Student: The target is a barstar (barnase inhibitor) domain-containing protein from Tsukamurella, with this sequence: MTTLPQFLASGSGVALTGVDLDSLKQRERPRVLVARGSRMRTKAALLDEVSAVLQFPLDFGANWDALADCLGDLGWFGGPALVVVAIAEAEQVLADEAGSFDVFVSVLADRGVQVLLSTGDDADDEAVRSAWSDAGLTVAAIA

The starting design is a 63-residue minibinder: MLDPDASEAEIRAVQEDREAYRRFIEWQWSNGLAPDYGGSAAEYRESNRRIIALFIADQRRAA

This is the structural model for those sequences.
Amino acid sequence: MTTLPQFLASGSGVALTGVDLDSLKQRERPRVLVARGSRMRTKAALLDEVSAVLQFPLDFGANWDALADCLGDLGWFGGPALVVVAIAEAEQVLADEAGSFDVFVSVLADRGVQVLLSTGDDADDEAVRSAWSDAGLTVAAIA
Amino acid sequence: MLDPDASEAEIRAVQEDREAYRRFIEWQWSNGLAPDYGGSAAEYRESNRRIIALFIADQRRAA
Repeated sequence: MTTLPQFLASGSGVALTGVDLDSLKQRERPRVLVARGSRMRTKAALLDEVSAVLQFPLDFGANWDALADCLGDLGWFGGPALVVVAIAEAEQVLADEAGSFDVFVSVLADRGVQVLLSTGDDADDEAVRSAWSDAGLTVAAIA
Repeated sequence: MLDPDASEAEIRAVQEDREAYRRFIEWQWSNGLAPDYGGSAAEYRESNRRIIALFIADQRRAA
């Protein structure tokens, strides 16, 4: 069983945590950048939220290929190994555009993005873990 | 009477030059000037633009 500090230090993978993600914003290595699933319910909203939170450069083209390119770069943060993409309210990601979910997860998987998920108060954690796993990313348990 | 803010063109020049933008991000985070998280992505970006203006002012004083 991996602890949260061990997961964060590993530099890879996807995990679901019960820890309040806002409590991790003071970390300097890795930098934990928190997006919220409630602002990511459609493809357009997701691209807007992620690009804002990760401070993508102005030339971001707001499409899946551009997202993949930026996630593979992250040079403004010193590279992708120094960044964790945290997603609160993960049960809401693409909830209004479910057909895009597999594509989003494949972008994260192909770029090897380290992801930390949390869920809202009434969410079904197992449903979230199953949805991510079915889309291609195994979600680890955190002790 | 009014203190000039960085122009839109000056802010955009930082946003469009990858090396300048990288230096801005380093400066921003080392000074604890993370963008305001109080709202939408648009509010986040407006906060970030204001912080870029502070960066430009700081670079002028250092010159």

Where does it sit?

Tutor: Its helices lie against the target's Asp48 to Val53 stretch, the loop from Gln55 to Asp59, and the aromatic pair Trp76 and Phe77. All structures and binding changes here are computed, not measured in a laboratory.

Student: Does p.Arg18Val with p.Arg45Leu make a better binder?

Tutor: No, a worse one is predicted. Binder Arg18 forms salt bridges with target Asp59 and Asp73, while binder Arg45 pairs with target Asp48 and hydrogen-bonds to Ser51. Neither hydrophobic replacement keeps a lasting contact, suggesting that these acidic patches need positive partners. The start remains our working design.

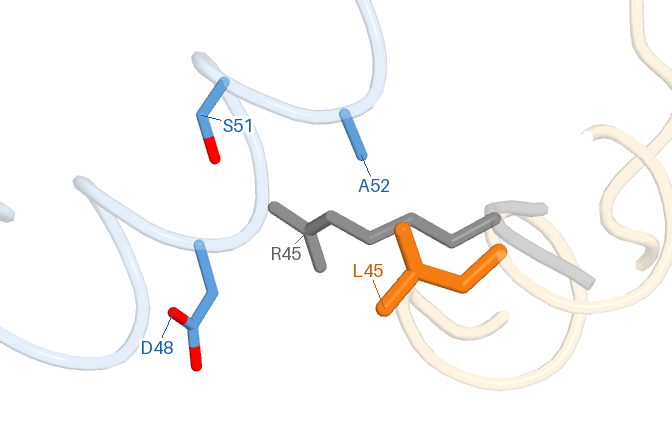
Binder p.Arg45Leu near target Asp48, Ser51 and Ala52, with the old side chain gray, the new orange and target residues blue. Dashes in these pictures mark polar contacts in a single prediction; some don't hold up in repeat predictions, and the text doesn't count them.

Student: Evaluate p.Tyr21Val with p.Ala41Ile: better, worse or equivalent?

Tutor: Worse, by prediction. Binder Tyr21 hydrogen-bonds to the target's Gln55 backbone and rests on Trp76; binder Ala41 touches target Asp48. The mutant cannot be placed reliably. Valine lacks tyrosine's reach and hydroxyl, and isoleucine may crowd the interface, so either could be responsible.

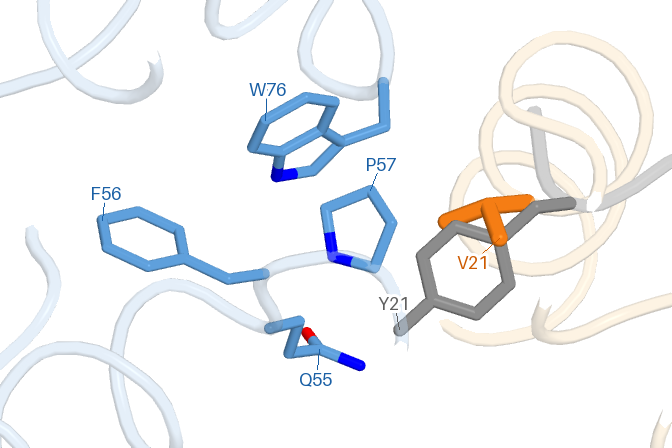
Binder p.Tyr21Val near target Gln55, Phe56, Pro57 and Trp76.

Student: Might a mutant with p.Arg12Met, p.Trp29Lys, p.Tyr44Ala and p.Arg45Pro bind more poorly?

Tutor: Yes, far poorer binding is expected, with no dependable pose. The original side chains all touch the target: Arg12 at Leu58, Trp29 around Phe77, Tyr44 around Val53 and Arg45 around Asp48. Proline may also distort the binder's third helix.

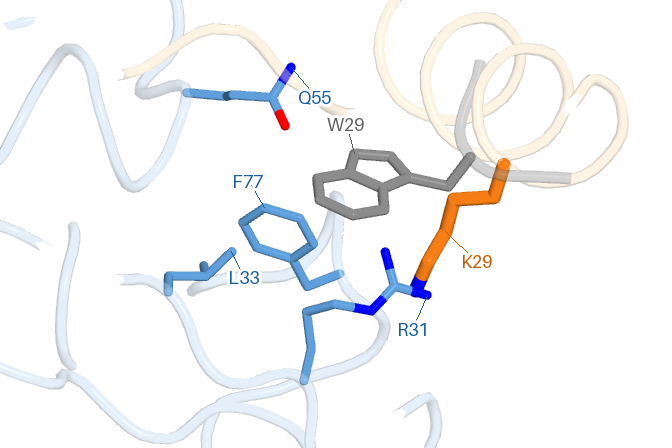
Binder p.Trp29Lys, overlaid on the earlier pose, near target Arg31, Leu33, Gln55 and Phe77.

Student: Is p.Gly38Asp with p.Tyr44Ile favourable or unfavourable?

Tutor: Favourable in the prediction, so this becomes the working design. Where glycine had no stable contact, binder Asp38 forms a salt bridge with target Arg36 and a backbone hydrogen bond to target Arg39, despite nearing the target's like-charged Asp22. Binder Ile44 keeps only tyrosine's contact with target Ala52. The new loop contacts plausibly outweigh the losses, though neither substitution is tested alone.

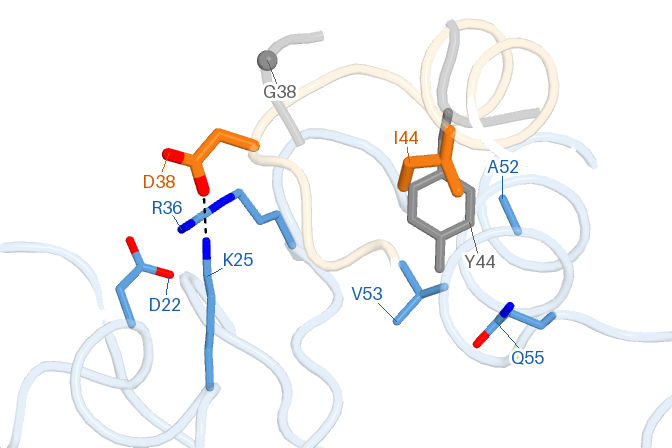
Binder p.Tyr44Ile and p.Gly38Asp near target Asp22, Arg36, Ala52 and Val53.

Student: Do p.Arg18Glu, p.Arg22Glu, p.Asp36Ile and p.Ile44Tyr improve it?

Tutor: No, predicted binding weakens. Binder Ile36 reaches target Lys25, the restored tyrosine regains target Val53, and binder Glu22 still touches target Trp76. But binder Glu18 loses the salt bridges to target Asp59 and Asp73, again suggesting a need for positive charge there.

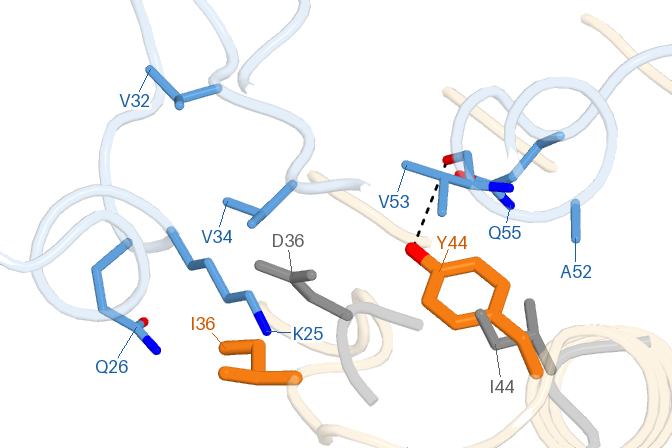
Binder p.Ile44Tyr and p.Asp36Ile near target Lys25, Ala52 and Val53.

Student: How do p.Glu16Leu, p.Gln28Leu and p.Arg45Tyr rate together?

Tutor: A far worse binder is predicted, and its placement is uncertain. Leucine cannot reproduce binder Gln28's hydrogen bond to target Gln55, nor tyrosine the salt bridge to target Asp48. Binder Glu16 only grazes target Leu58, so it seems a less likely cause.

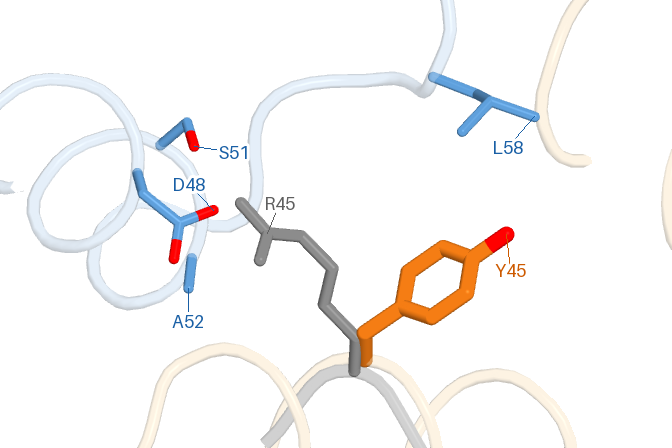
Binder p.Arg45Tyr near target Asp48, Ser51 and Ala52.

Student: Might p.Asp38Lys with p.Ala41Arg weaken binding?

Tutor: Yes, poorer binding is expected. Binder Lys38 keeps the backbone bond to target Arg39 but loses the salt bridge to Arg36. Binder Arg41 lies against target Asp48 and Glu49 without forming a salt bridge, while binder Ile44 and Arg45 lose target Ala52, perhaps through crowding.

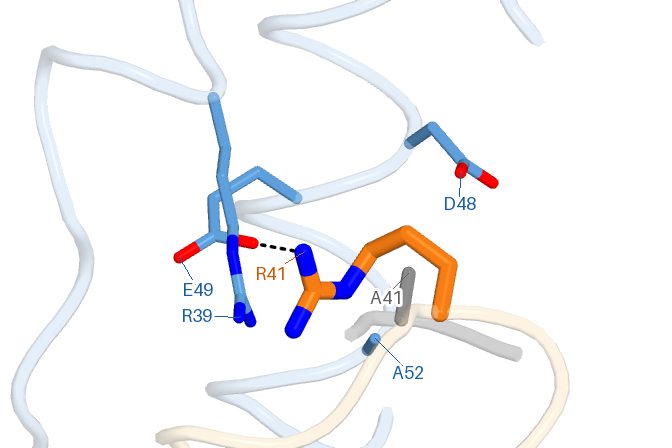
Binder p.Ala41Arg near target Arg39, Asp48, Glu49 and Ala52.

Student: State whether p.Gly39Arg, p.Ile44Arg and p.Arg49Ala together are favourable or unfavourable.

Tutor: Unfavourable, as modelled. Binder position 44 trades packing against target Ala52 for a positive charge near target Arg39, which probably repels it. Binder position 39 keeps its backbone bond to that arginine, and position 49 stays out of contact.

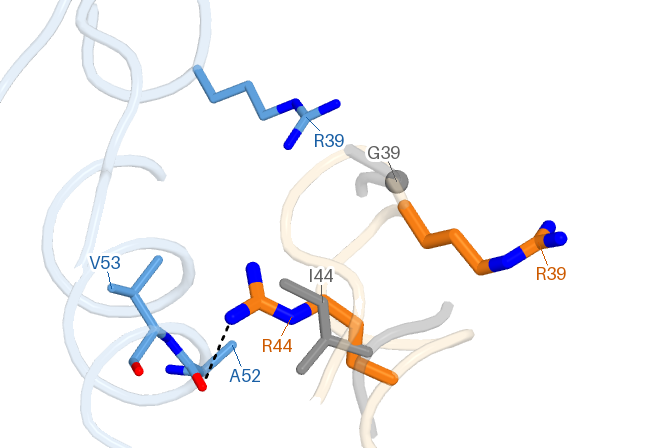
Binder p.Ile44Arg and p.Gly39Arg near target Arg39, Ala52 and Val53.

Student: Does p.Arg22Ala with p.Asp36Pro make a better binder?

Tutor: Yes, it is predicted to, and both join the working design. Binder Ala22 still touches target Trp76, so a long side chain seems unnecessary. Binder position 36 makes no lasting contact either way, but neighbouring Tyr37 now lies against target Asp22 and hydrogen-bonds to its backbone. Proline restricts backbone motion and may steady this loop.

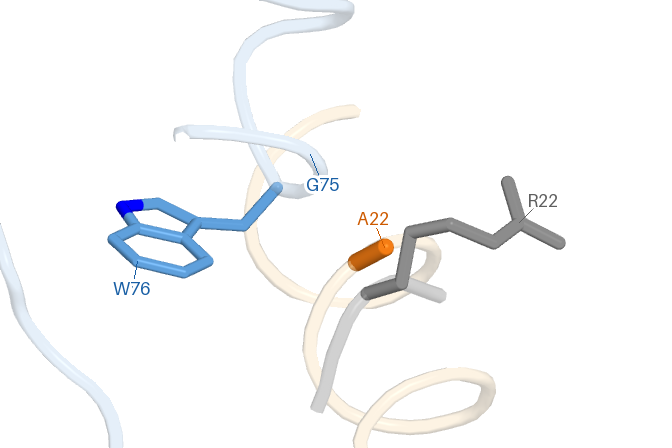
Binder p.Arg22Ala near target Gly75 and Trp76.

Student: Evaluate p.Gln28Thr, p.Pro35Gln, p.Tyr37Asp and p.Arg45Asn.

Tutor: Far worse, by prediction. Binder positions 28 and 35 lose target Gln55, and binder Asp37 gives up tyrosine's packing against target Asp22, Lys25 and Val34. Binder Asn45 loses target Asp48 and Ser51. Even the binder's unchanged Trp29 loses contacts, so the damage is widespread.

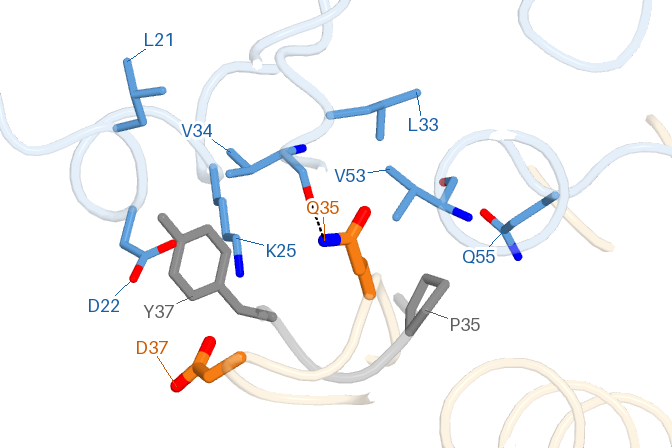
Binder p.Tyr37Asp and p.Pro35Gln near target Asp22, Lys25, Val34 and Gln55.

Student: Might the p.Met1Asp, p.Pro4Phe and p.Ala34Glu mutant bind more poorly?

Tutor: No, it is expected to bind better, and it becomes the working design. None of these binder loop positions holds a contact with the target before or after, so the contacts do not explain the gain.

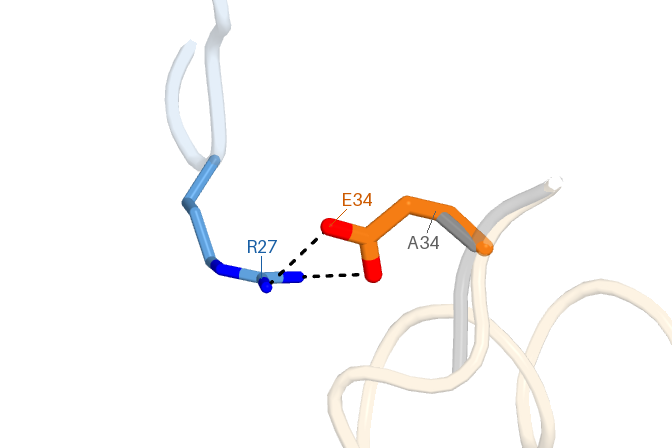
Binder p.Ala34Glu near target Arg27.

Student: Is p.Arg12Met with p.Ile25Met favourable or unfavourable?

Tutor: Unfavourable, as computed. Binder Met12 still touches target Leu58, and binder Met25 still meets target Gln55, Trp76 and Phe77. Binder Ala22 loses target Trp76, but other contacts appear, leaving no clear explanation. Branched isoleucine may suit the aromatic patch better than flexible methionine.

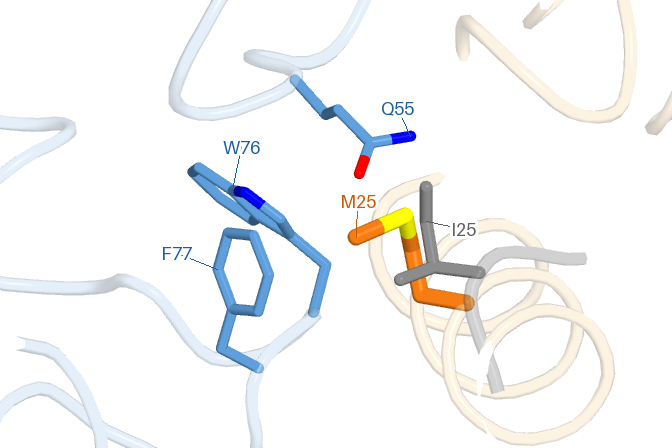
Binder p.Ile25Met near target Gln55, Trp76 and Phe77.

Student: Do p.Arg12Trp, p.Gln28Tyr, p.Gly32Gln and p.Ala41Asn improve the binder?

Tutor: No, it is predicted to be far worse, with no trustworthy pose. Every side chain grows. That could disturb binder Gln28's bond to target Gln55, the fit of binder Ala41 against target Asp48, or the loop at binder Gly32; the causes cannot be separated.

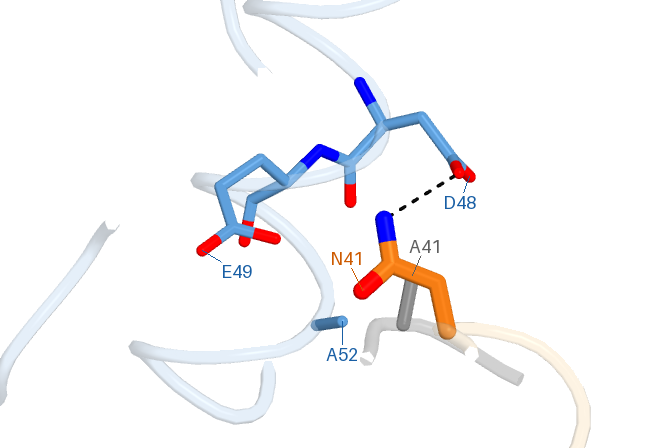
Binder p.Ala41Asn near target Asp48, Glu49 and Ala52.

Student: Evaluate p.Trp29Gln, p.Glu34Tyr, p.Gly39Gln and p.Ser40Trp: better, worse or equivalent?

Tutor: Far worse in the prediction. Binder Trp29 packs against target Arg31, Leu33 and Phe77 and hydrogen-bonds to Gln55, whereas glutamine only brushes the aromatic pair. Binder Ile25 also loses target Phe77. The new rings at binder positions 34 and 40 reach target Arg31 and Arg39 respectively, apparently without compensating.

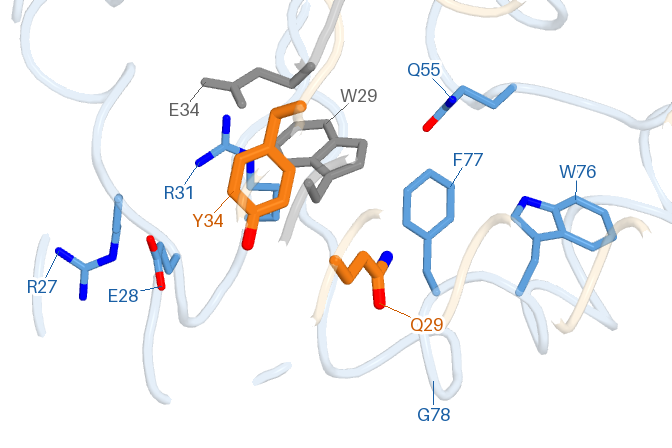
Binder p.Trp29Gln and p.Glu34Tyr near target Arg31, Gln55, Trp76 and Phe77.

Student: Might p.Asp38Trp, p.Ser40Tyr and p.Ile44Trp weaken binding?

Tutor: Yes, much poorer binding is expected. In the working design, binder Asp38 pairs with target Arg36 and Arg39. The rings at binder positions 38 and 40 touch these arginines but cannot form salt bridges, and binder Trp44 keeps target Val53 while losing Ala52. Bulk seems a poor substitute for complementary charge.

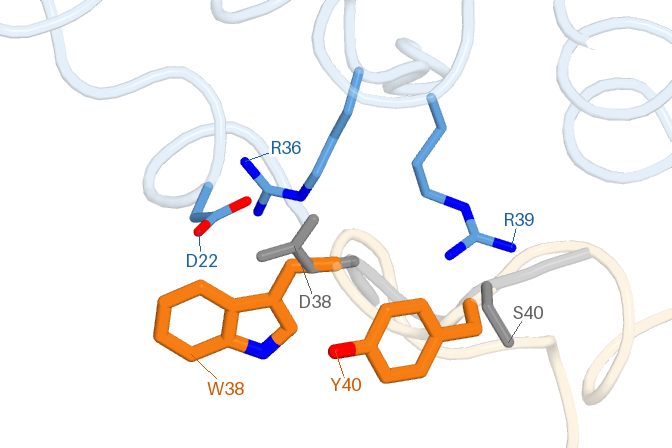
Binder p.Asp38Trp and p.Ser40Tyr near target Asp22, Arg36 and Arg39.

Student: Are p.Glu16Phe, p.Ala22Tyr, p.Gln28Tyr and p.Tyr37Met favourable or unfavourable together?

Tutor: Unfavourable, as modelled. Binder Phe16 keeps target Leu58, and binder Tyr22 gains a hydrogen bond to target Asp73. However, binder Tyr28 loses the bond to target Gln55, and binder Met37 merely skims target Lys25, abandoning Asp22 and Val34. Those losses probably dominate.

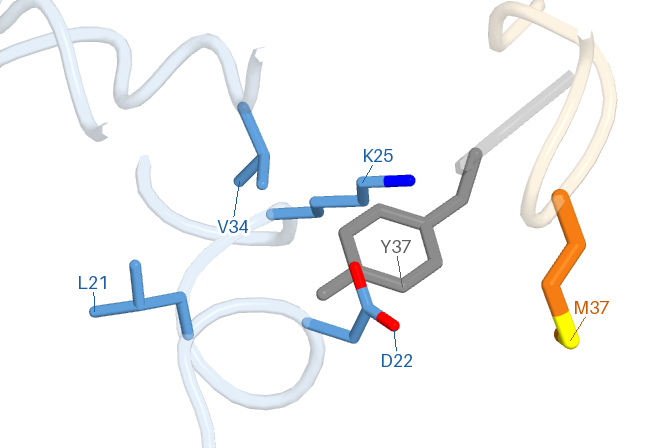
Binder p.Tyr37Met near target Leu21, Asp22, Lys25 and Val34.

Student: Do p.Trp29Asp, p.Arg49Gln, p.Ile52Val and p.Ala62Arg make a better binder?

Tutor: Yes, by prediction, and all enter the working design. Binder Asp29 exchanges tryptophan's packing and hydrogen bond for salt bridges with target Arg27 and Arg31, which the earlier lysine and glutamine could not offer. That is a plausible source of the gain, although the other substitutions may contribute without touching the target.

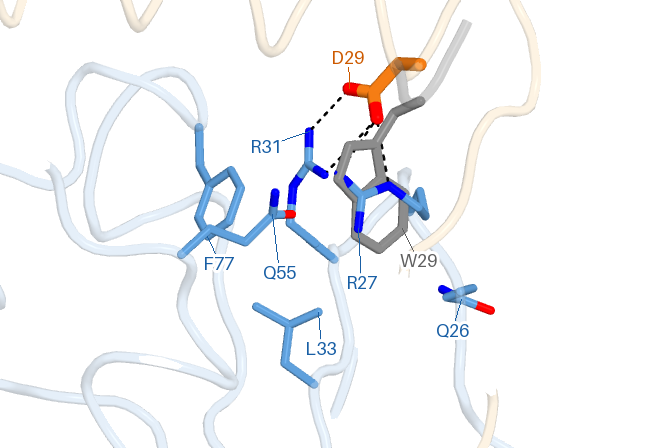
Binder p.Trp29Asp near target Arg27, Arg31, Leu33 and Phe77.

Student: Evaluate p.Gln15Met with p.Glu16Ser.

Tutor: A worse binder is predicted. Binder Met15 preserves the packing and backbone hydrogen bond with target Leu58, but the shorter Ser16 hardly reaches that leucine. Binder Asp29 also loses its salt bridge to target Arg27. Either loss could matter.

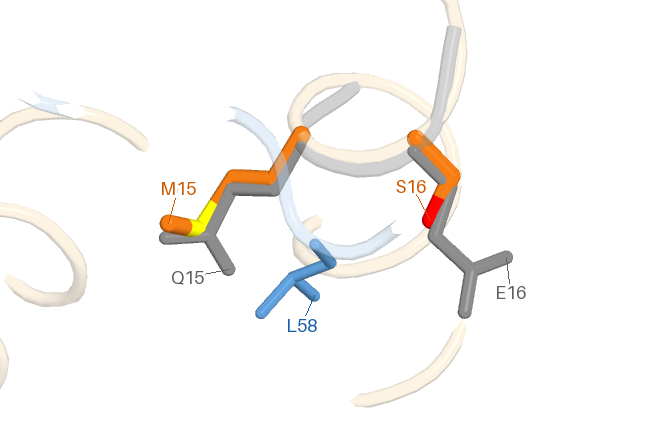
Binder p.Gln15Met and p.Glu16Ser near target Leu58.

Student: Which design is best overall?

Tutor: The current working design, predicted to bind far better than the start. It carries p.Met1Asp, p.Pro4Phe, p.Arg22Ala, p.Trp29Asp, p.Ala34Glu, p.Asp36Pro, p.Gly38Asp, p.Tyr44Ile, p.Arg49Gln, p.Ile52Val and p.Ala62Arg, and its interface is modelled with confidence.

Its sequence is: DLDFDASEAEIRAVQEDREAYARFIEWQDSNGLEPPYDGSAAEIRESNQRIVALFIADQRRRA

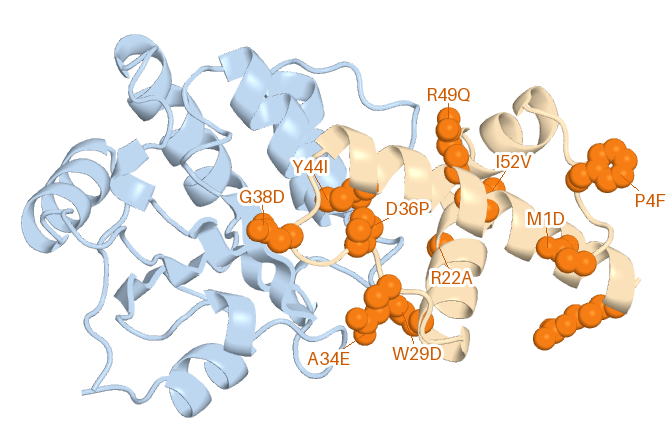
The final complex, with the target pale blue, the binder pale orange and side chains that differ from the start as orange spheres.

Student: What does this target want from a binder?

Tutor: The predictions favour charge matched patch by patch. Binder Arg18 faces target Asp59, Asp69 and Asp73, and binder Arg45 faces target Asp48. Conversely, binder Asp29 meets target Arg27 and Arg31, and binder Asp38 meets target Arg36 and Arg39.

Between these patches, they favour binder Tyr21, Ala22 and Ile25 against target Trp76, with binder Gln28 hydrogen-bonding to target Gln55. Binder Tyr37 supplies a ring and hydroxyl beside target Asp22, binder Ile44 covers target Ala52 and Val53, and binder Gln15 and Glu16 rest against target Leu58.

They disfavour removing or reversing the paired charges, replacing binder Gln28 or either interface tyrosine, enlarging binder Ala41, or placing positive charge at binder position 44. Since every mutant combines substitutions, each single-position preference remains an inference.